This self-test concerns a nanobody, a single-domain antibody of 125 residues, and its target, a mannose-6-phosphate isomerase of the cupin superfamily from Hymenobacter; the target chain shown may be one domain of the enzyme. All structures and binding outcomes here are computed predictions; nothing has been measured in a laboratory. Residues are numbered sequentially along each chain, not by an antibody scheme.

Target sequence: MNVIRLEDKFAQFTDHWNPRVIGELNDQHIKIARVQGEFIWHNHAQEDELFMVVRGQLLIDFRDGTTAELNPGELLVVPRGTDHRPHCAAETWIMMIEPKSTVNTGDQTASERTRTQLEQI

Starting binder sequence: EVQLVESGGGLVEAGGSLRLSCVASGLTSSNYAMAWFRQVPGQEREFVSHIYLRGGYTYYADSVKGRFTISRDNAKNAMYLQMNELKPDDTAVYYCAARKRNIVRVTDPEDYDFWGQGTQVTVSS

Folding the sequences together gives this model.
Amino acid sequence: MNVIRLEDKFAQFTDHWNPRVIGELNDQHIKIARVQGEFIWHNHAQEDELFMVVRGQLLIDFRDGTTAELNPGELLVVPRGTDHRPHCAAETWIMMIEPKSTVNTGDQTASERTRTQLEQI
Amino acid sequence: EVQLVESGGGLVEAGGSLRLSCVASGLTSSNYAMAWFRQVPGQEREFVSHIYLRGGYTYYADSVKGRFTISRDNAKNAMYLQMNELKPDDTAVYYCAARKRNIVRVTDPEDYDFWGQGTQVTVSS
């Protein structure tokens, strides 16, 4: 087991919306990503999804017209089956915790944003 | 307890500018978001602008976009609305509002817990 320094892990990549696995917790991955702009609307029928902001600000829109604001040191668990759309105006660093079975685009079949093979770093 | 105090209203000619201030007490910076609303007699309160206290994201009603600028000073626990290119249609009582941070509609006055007493802005032609 090793201490994970998030700044060192984020320094290893610069692309957006392409999560890296930095660790495992039981049946879950610990993932990090750099993100900017808007992701697609999606949901995860079988998985809750934790978002935590490390740097920047993440907004998450929901179908009922509400929006969650996440700032550094804040987190939100999006329950399974909840349509949501993450977005941010400036580059934002996020950490996610979710089951290893989770596909980033969820219910959206054949999206260009879908990532099925994540780099482990 | 939370208290919001607006200032800076007044009478101004069309095309002029005003800067509104709202000083908050009893708020912790990470727990509340703030917004400006306005109201013409006989009408519902209308959303003007919203600012998150952290991160700096701003949101504007279409009718004021490009003319109004919301800002904050966290050290003074204050929010400001710079209003440029004022029009007679901007005449209203302007209210400072605050809400506990949660998953909310930022433009809905029903989602705000605390309100100031308002400051009158009158734009003459």

In the starting model, the binder uses two of its loops, CDR2 and CDR3. In CDR2, Tyr52 lies against the target's Leu59 and Glu69, Arg54 makes a hydrogen bond from its backbone to the target's Gln57 and rests on Asn71, and Tyr57 covers Gln57, Leu59 and Ala89. In CDR3, Arg101 forms a salt bridge with the target's Glu74, Ile103 sits on Phe62, Thr66, Thr67 and Ala68, and Val104 pairs backbone to backbone with Thr67. The Arg105 side chain hydrogen-bonds to the backbone of Asp64 and touches Thr66. This design is the first "current lead", against which each replacement is judged.

Round 1. Would tyrosine 52 to histidine, arginine 54 to serine, arginine 101 to asparagine and valine 104 to leucine, made together, make the binder better? All four old residues touch the target, as described above.

Result: Probably not; it is predicted to be worse, and the starting design stays the current lead. The model gives no reliable placement for the variant, so its new contacts cannot be read. One likely factor is that asparagine 101 is uncharged and cannot keep the salt bridge to the target's Glu74.

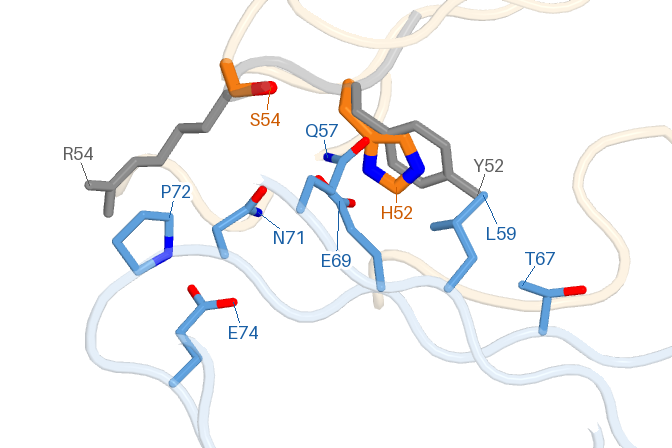
Arg54 to serine and Tyr52 to histidine, with the variant laid onto the earlier pose; old side chains are gray, new ones orange, and target residues, including Leu59, Glu69 and Asn71, blue. Here and below, any dashes link polar atoms that lie close in one sampled model; a bond that most other predictions lack is treated as absent in the text.

Round 2. Before I put tyrosine 52 to glycine and arginine 101 to tyrosine on the order sheet, tell me: do they hurt binding to the target? Tyr52 lies on the target's Leu59 and Glu69; Arg101 holds Glu74.

Result: Yes, binding is predicted to suffer, and the starting design remains the current lead. Again the placement is too uncertain to read. Glycine has no side chain to cover the target and tyrosine has no charge to offer Glu74, which may explain the loss.

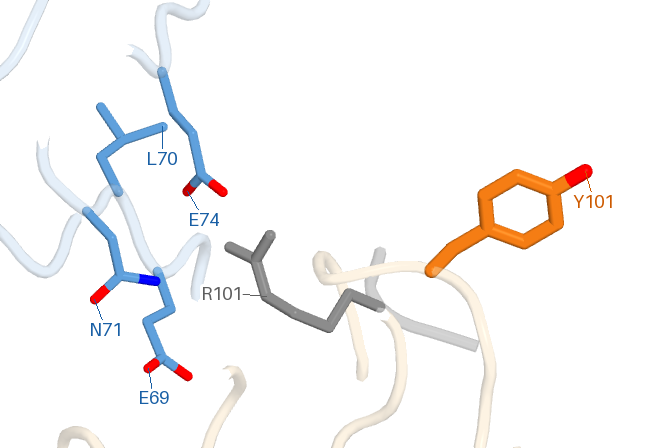
Arg101 to tyrosine, near the target's Glu69, Leu70, Asn71 and Glu74.

Round 3. Could you kindly advise me whether tyrosine 59 to methionine, lysine 100 to phenylalanine, arginine 105 to lysine and glutamate 110 to aspartate weaken or strengthen the grip on the target? Only Arg105 has steady contacts, with the target's Asp64 and Thr66; Tyr59 is in CDR2 and the others are in CDR3.

Result: They strengthen it, by prediction, and all four are carried into the new current lead. Lys105 keeps the side-chain hydrogen bond to the Asp64 backbone and touches Gly65 as well as Thr66. Elsewhere, the binder's Asn31 gains hydrogen bonds to the target's Asn71 and Glu74, and Tyr52 reaches Gln57. Lysine keeps arginine's positive charge, which probably preserves the Asp64 contact, but the gain cannot be assigned to any one replacement.

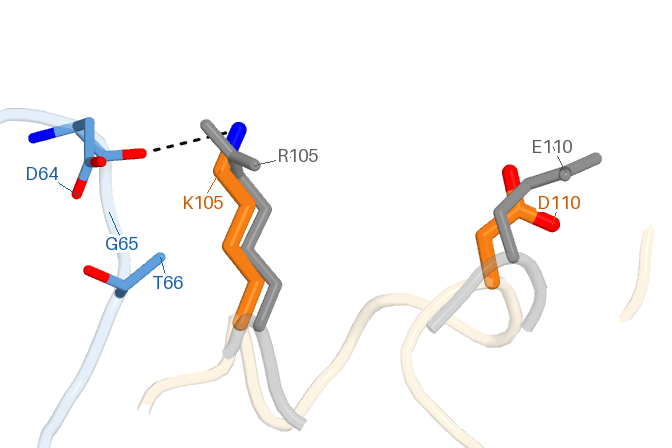
Arg105 to lysine and Glu110 to aspartate, near the target's Asp64, Gly65 and Thr66.

Round 4. Do asparagine 31 to tyrosine, in CDR1, and isoleucine 103 to tyrosine, in CDR3, reduce the binder's affinity for the target? Asn31 hydrogen-bonds to the target's Asn71 and Glu74; Ile103 sits on Phe62 and Ala68.

Result: Yes, affinity is predicted to decrease, and the current lead stands. Tyr103 still covers Phe62 and Ala68 and adds Thr66, but Tyr31 has no steady contact. The lost hydrogen bonds are a plausible cause.

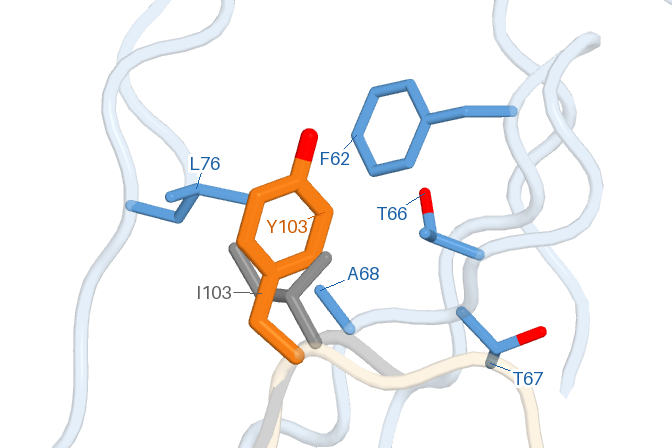
Ile103 to tyrosine, near the target's Phe62, Thr66, Thr67, Ala68 and Leu76.

Round 5. Would asparagine 31 to arginine and arginine 54 to lysine make the binder better? Asn31 bonds to the target's Asn71 and Glu74, while Arg54 only grazes Pro72.

Result: Probably not; it is predicted to be about the same, so neither replacement is carried forward. Arg31 forms salt bridges with Glu69 and Glu74, Lys54 makes a backbone hydrogen bond to Gln57, and the binder's Leu53 makes one to Glu69. Positive charge suits these acidic residues, but losing the contact with Asn71 may offset the benefit.

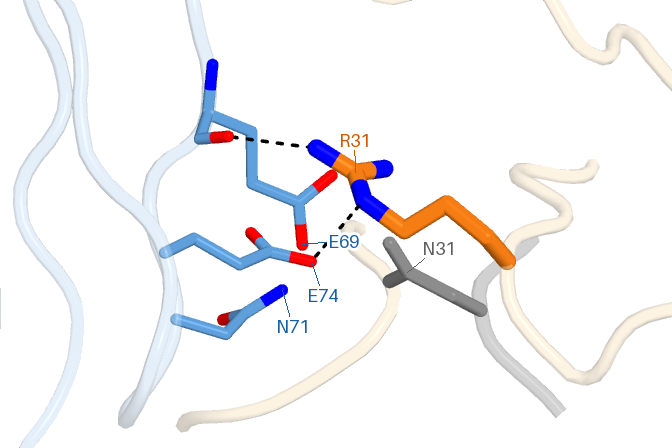
Asn31 to arginine, near the target's Glu69, Asn71 and Glu74.

Round 6. Before I put asparagine 31 to lysine, tyrosine 52 to threonine, asparagine 102 to tryptophan and valine 104 to histidine on the order sheet, tell me: do they hurt binding? Asn31 bonds to the target's Asn71 and Glu74, Tyr52 covers Gln57, Leu59 and Glu69, and Asn102 and Val104 pair through their backbones with Glu69 and Thr67.

Result: Yes, binding is predicted to suffer badly, and the current lead is kept. No dependable placement emerges. Threonine is much smaller than tyrosine and probably covers less of the target, though the four effects cannot be separated.

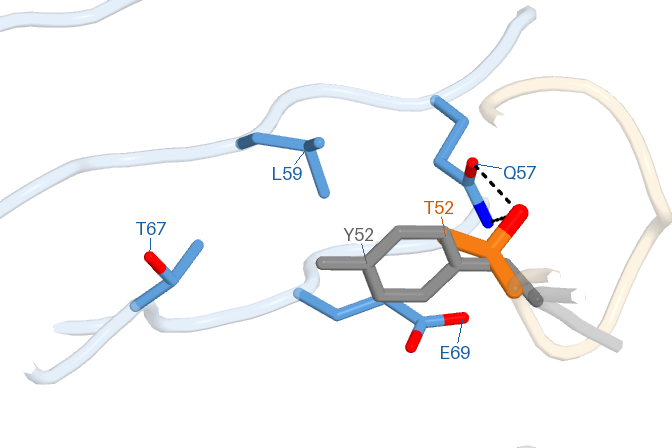
Tyr52 to threonine, near the target's Gln57, Leu59, Thr67 and Glu69.

Round 7. Could you kindly advise me whether asparagine 102 to histidine and valine 104 to tyrosine weaken or strengthen the grip? These CDR3 residues pair backbone to backbone with the target's Glu69 and Thr67.

Result: They weaken it, by a large predicted margin, and the current lead holds. The new contacts cannot be trusted. Backbone bonds do not use the side chains directly, but new side chains may still disturb the backbone that makes them.

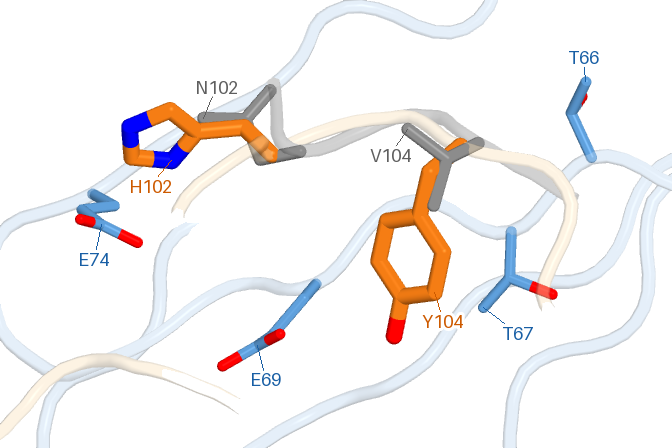
Asn102 to histidine and Val104 to tyrosine, near the target's Thr66, Thr67, Glu69 and Glu74.

Round 8. Do arginine 54 to serine and isoleucine 103 to valine reduce affinity for the target? Arg54 only grazes the target's Pro72; Ile103 sits on Phe62 and Ala68.

Result: Yes, affinity is predicted to decrease, and the current lead is unchanged. The pose is too unsure to interpret. Valine is smaller than isoleucine, so it may fill the greasy patch less well.

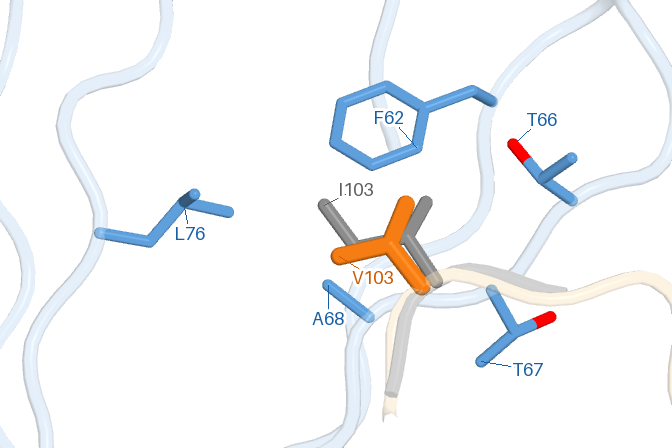
Ile103 to valine, near the target's Phe62, Thr66, Thr67, Ala68 and Leu76.

Round 9. Would arginine 54 to serine, arginine 99 to threonine, isoleucine 103 to valine and lysine 105 to valine make the binder better? Arg54 and Arg99 make only slight contact, with the target's Pro72 and Glu69. Ile103 covers Phe62 and Ala68, and Lys105 bonds to Asp64 and touches Gly65 and Thr66.

Result: Probably not; it is predicted to be far worse, and the current lead stays. No firm placement is available. Valine 105 cannot make a side-chain hydrogen bond, a likely contributor among four changes.

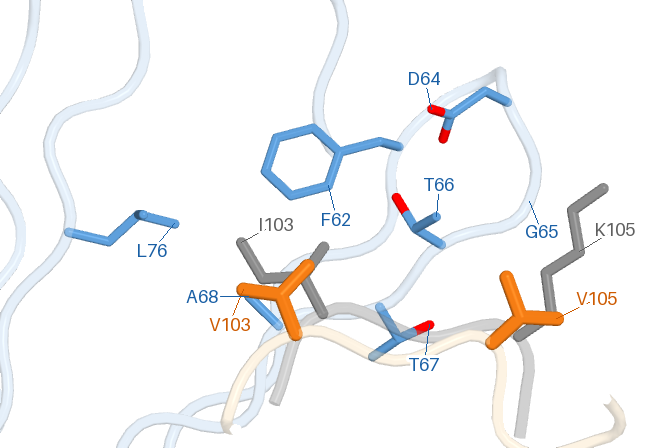
Ile103 to valine and Lys105 to valine, near the target's Phe62, Asp64, Gly65, Thr66, Thr67, Ala68 and Leu76.

Round 10. Before I put tyrosine 52 to serine and isoleucine 103 to valine on the order sheet, tell me: do they hurt binding? Tyr52 covers the target's Gln57, Leu59 and Glu69; Ile103 covers Phe62 and Ala68.

Result: Yes, binding is predicted to suffer severely, and the current lead remains. The contacts are unreadable. Both new side chains are smaller, which probably leaves the target less well covered.

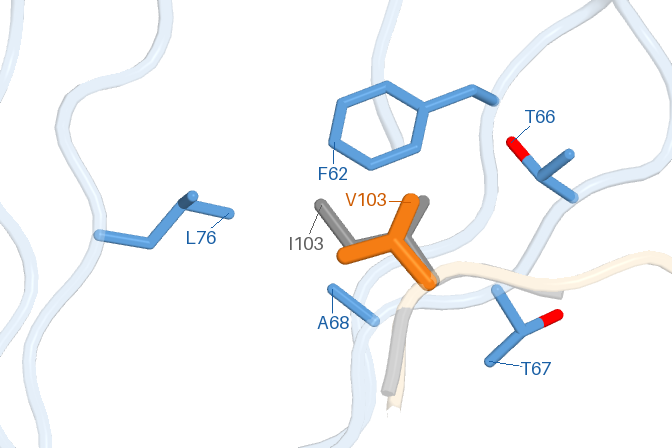
Ile103 to valine, near the target's Phe62, Thr66, Thr67, Ala68 and Leu76.

Round 11. Could you kindly advise me whether tyrosine 52 to leucine and lysine 105 to arginine weaken or strengthen the grip? Tyr52 touches the target's Gln57, Leu59 and Glu69; Lys105 bonds to Asp64 and touches Gly65 and Thr66.

Result: They weaken it, by prediction, and the current lead is retained. Leu52 touches only Glu69. Arg105 keeps the Asp64 bond but loses Gly65. The binder's Tyr32 gains a hydrogen bond to Glu74, while Asn31 loses both of its own. Leucine lacks tyrosine's ring and hydroxyl, which may explain its poorer coverage.

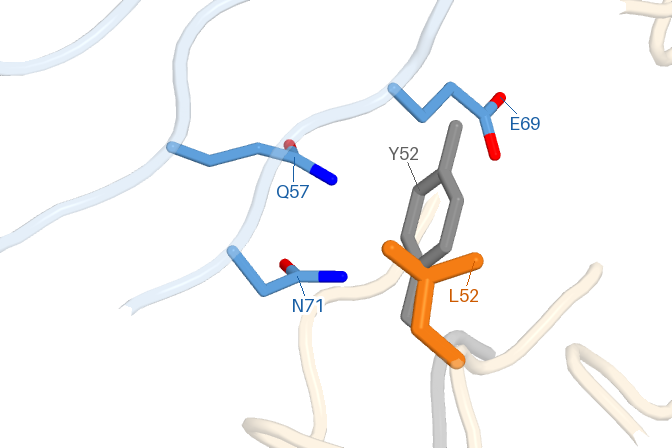
Tyr52 to leucine, with the old binder laid onto the new pose, near the target's Gln57, Glu69 and Asn71.

Round 12. Do tyrosine 52 to histidine and lysine 105 to leucine reduce affinity? The old residues make the same contacts as in the previous round.

Result: Yes, affinity is predicted to decrease, and the current lead carries on. The model settles on no clear placement. Leucine 105 cannot hydrogen-bond through its side chain to the target's Asp64, a probable part of the loss.

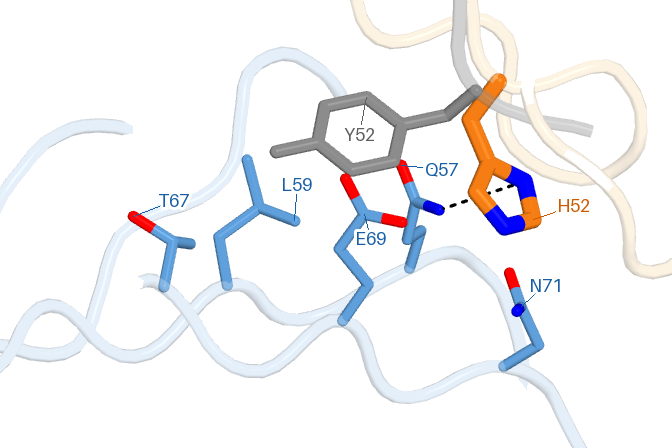
Tyr52 to histidine, near the target's Gln57, Leu59, Thr67, Glu69 and Asn71.

Round 13. Would asparagine 102 to serine and valine 104 to threonine make the binder better? Both old residues pair through their backbones with the target, at Glu69 and Thr67.

Result: Probably not; it is predicted to be far worse, and the current lead is kept. The placement is unreliable, and the known contacts do not explain why such modest changes cost so much.

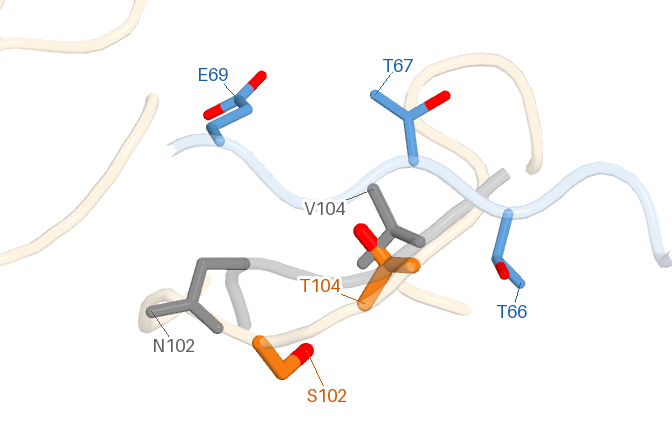
Val104 to threonine and Asn102 to serine, near the target's Thr66, Thr67 and Glu69.

Round 14. Before I put tyrosine 52 to phenylalanine and tyrosine 57 to tryptophan on the order sheet, tell me: do they hurt binding? Tyr52 covers the target's Gln57, Leu59 and Glu69; Tyr57 covers Leu59 and Ala89.

Result: Yes, binding is predicted to suffer, and the current lead stands. Phe52 keeps Leu59 and Glu69 but loses Gln57. Trp57 adds His87, yet Asn31 loses its bond to Asn71. Phenylalanine lacks tyrosine's polar hydroxyl, which may matter beside Gln57.

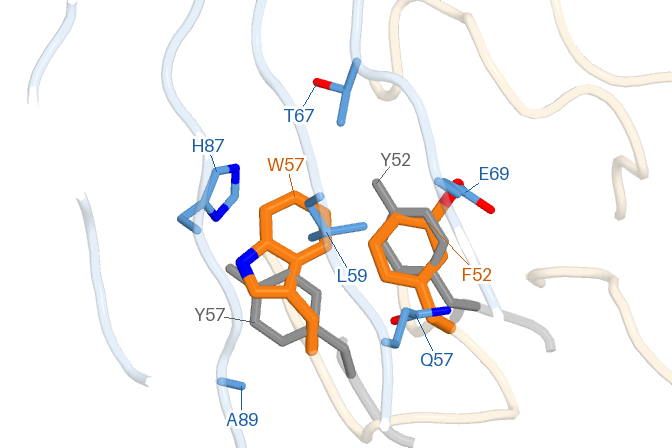
Tyr57 to tryptophan and Tyr52 to phenylalanine, near the target's Gln57, Leu59, Thr67, Glu69, His87 and Ala89.

Round 15. Could you kindly advise me whether alanine 33 to isoleucine, in CDR1, and arginine 99 to aspartate, in CDR3, weaken or strengthen the grip? Ala33 has no steady contact; Arg99 lightly touches the target's Glu69.

Result: They weaken it, by a large predicted margin, and the current lead is unchanged. No placement can be trusted. Aspartate is negative and probably repels Glu69, though isoleucine 33 may share the blame.

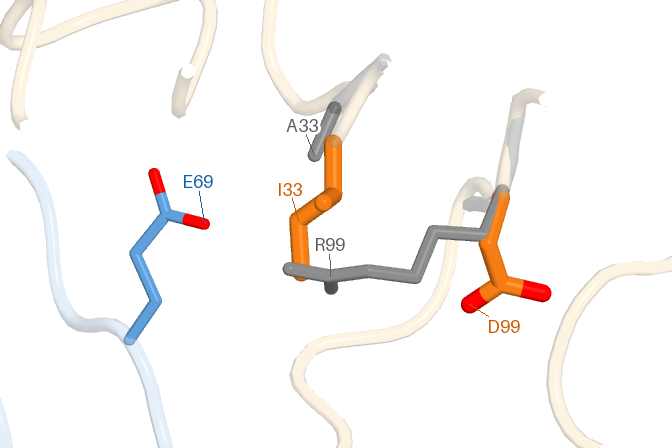
Arg99 to aspartate and Ala33 to isoleucine, with the variant laid onto the earlier pose, near the target's Glu69.

Round 16. Do tyrosine 52 to arginine and valine 106 to isoleucine reduce affinity? Tyr52 covers the target's Gln57, Leu59 and Glu69; Val106, in CDR3, has no steady contact.

Result: No, affinity is predicted to increase, and both replacements join the new current lead. The binder shifts on the target. Arg52 forms salt bridges with Glu69 and Glu74, Ile106 touches Thr67, and the binder's His50 hydrogen-bonds to Glu69. Tyr57 moves from Leu59 to Asn71 and Pro72, while Asn31 loses its bonds. Arginine's positive charge suits the two glutamates, a likely reason, but the pair was not tested separately.

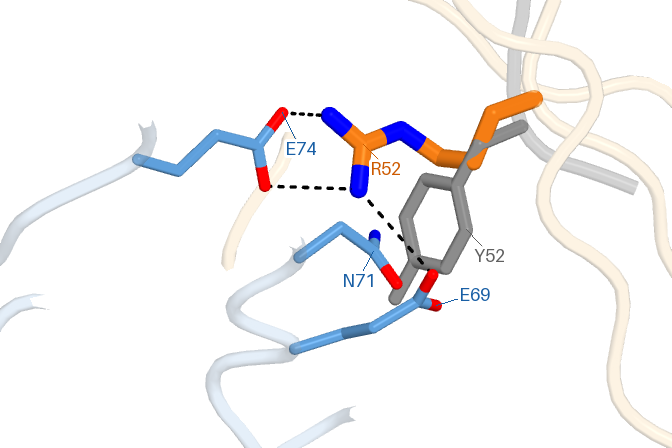
Tyr52 to arginine, with the old binder laid onto the new pose, near the target's Glu69, Asn71 and Glu74.

Round 17. Would asparagine 102 to threonine and threonine 107 to serine make the binder better? In the shifted pose, Asn102 only brushes the target's Thr67, and Thr107 has no steady contact.

Result: Probably, yes; it is predicted to be better, and both replacements are carried forward. Thr102 brushes Thr67 just as before and Ser107 still makes no steady contact, so the contacts do not explain the gain.

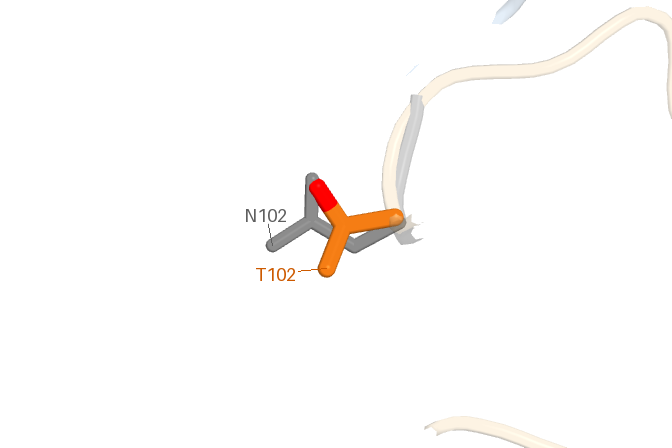
Asn102 to threonine, with no target residue close enough to be drawn.

This last lead is the overall best, predicted to be far better than the starting design, with moderate confidence in its interface.

Final binder sequence: EVQLVESGGGLVEAGGSLRLSCVASGLTSSNYAMAWFRQVPGQEREFVSHIRLRGGYTMYADSVKGRFTISRDNAKNAMYLQMNELKPDDTAVYYCAARFRTIVKISDPDDYDFWGQGTQVTVSS

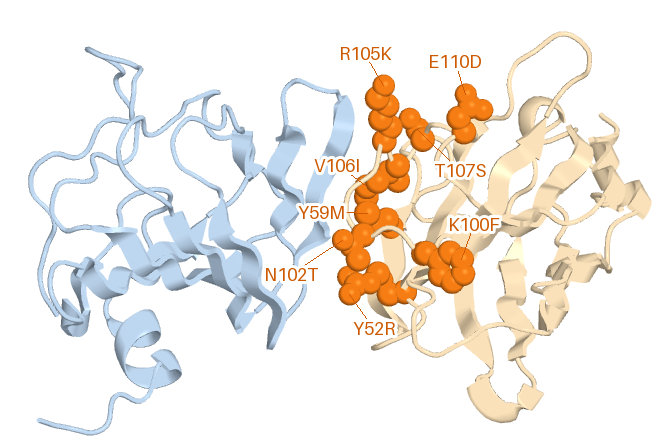
The whole final complex, with the target pale blue, the binder pale orange, and side chains that differ from the start shown as orange spheres.

What, then, does this target want from a binder? The predictions favor positive charge facing the target's Glu69 and Glu74. Arginine at 52 supplies it in the final design, whereas glycine, serine, threonine, histidine, leucine and phenylalanine there all belong to losing combinations. Aspartate at 99 is best avoided, with the caution that it was tried alongside another change.

At 103, the predictions favor isoleucine against the greasy patch of Phe62, Ala68 and Leu76; valine and tyrosine appear only in losing sets. At 105, they favor a long, positively charged side chain near Asp64, Gly65 and Thr66. Lysine serves in the final design, while valine and leucine come up only in losing sets. Valine 104 is best kept for its backbone pairing with Thr67, since every set that changes it is predicted to do worse. Isoleucine at 106 adds a contact with Thr67, and tyrosine at 57 rests on Asn71 and Pro72. Position 102 tolerates threonine in the final pose, but why remains unclear. Because every round combined replacements, these are leanings about each position, not proofs.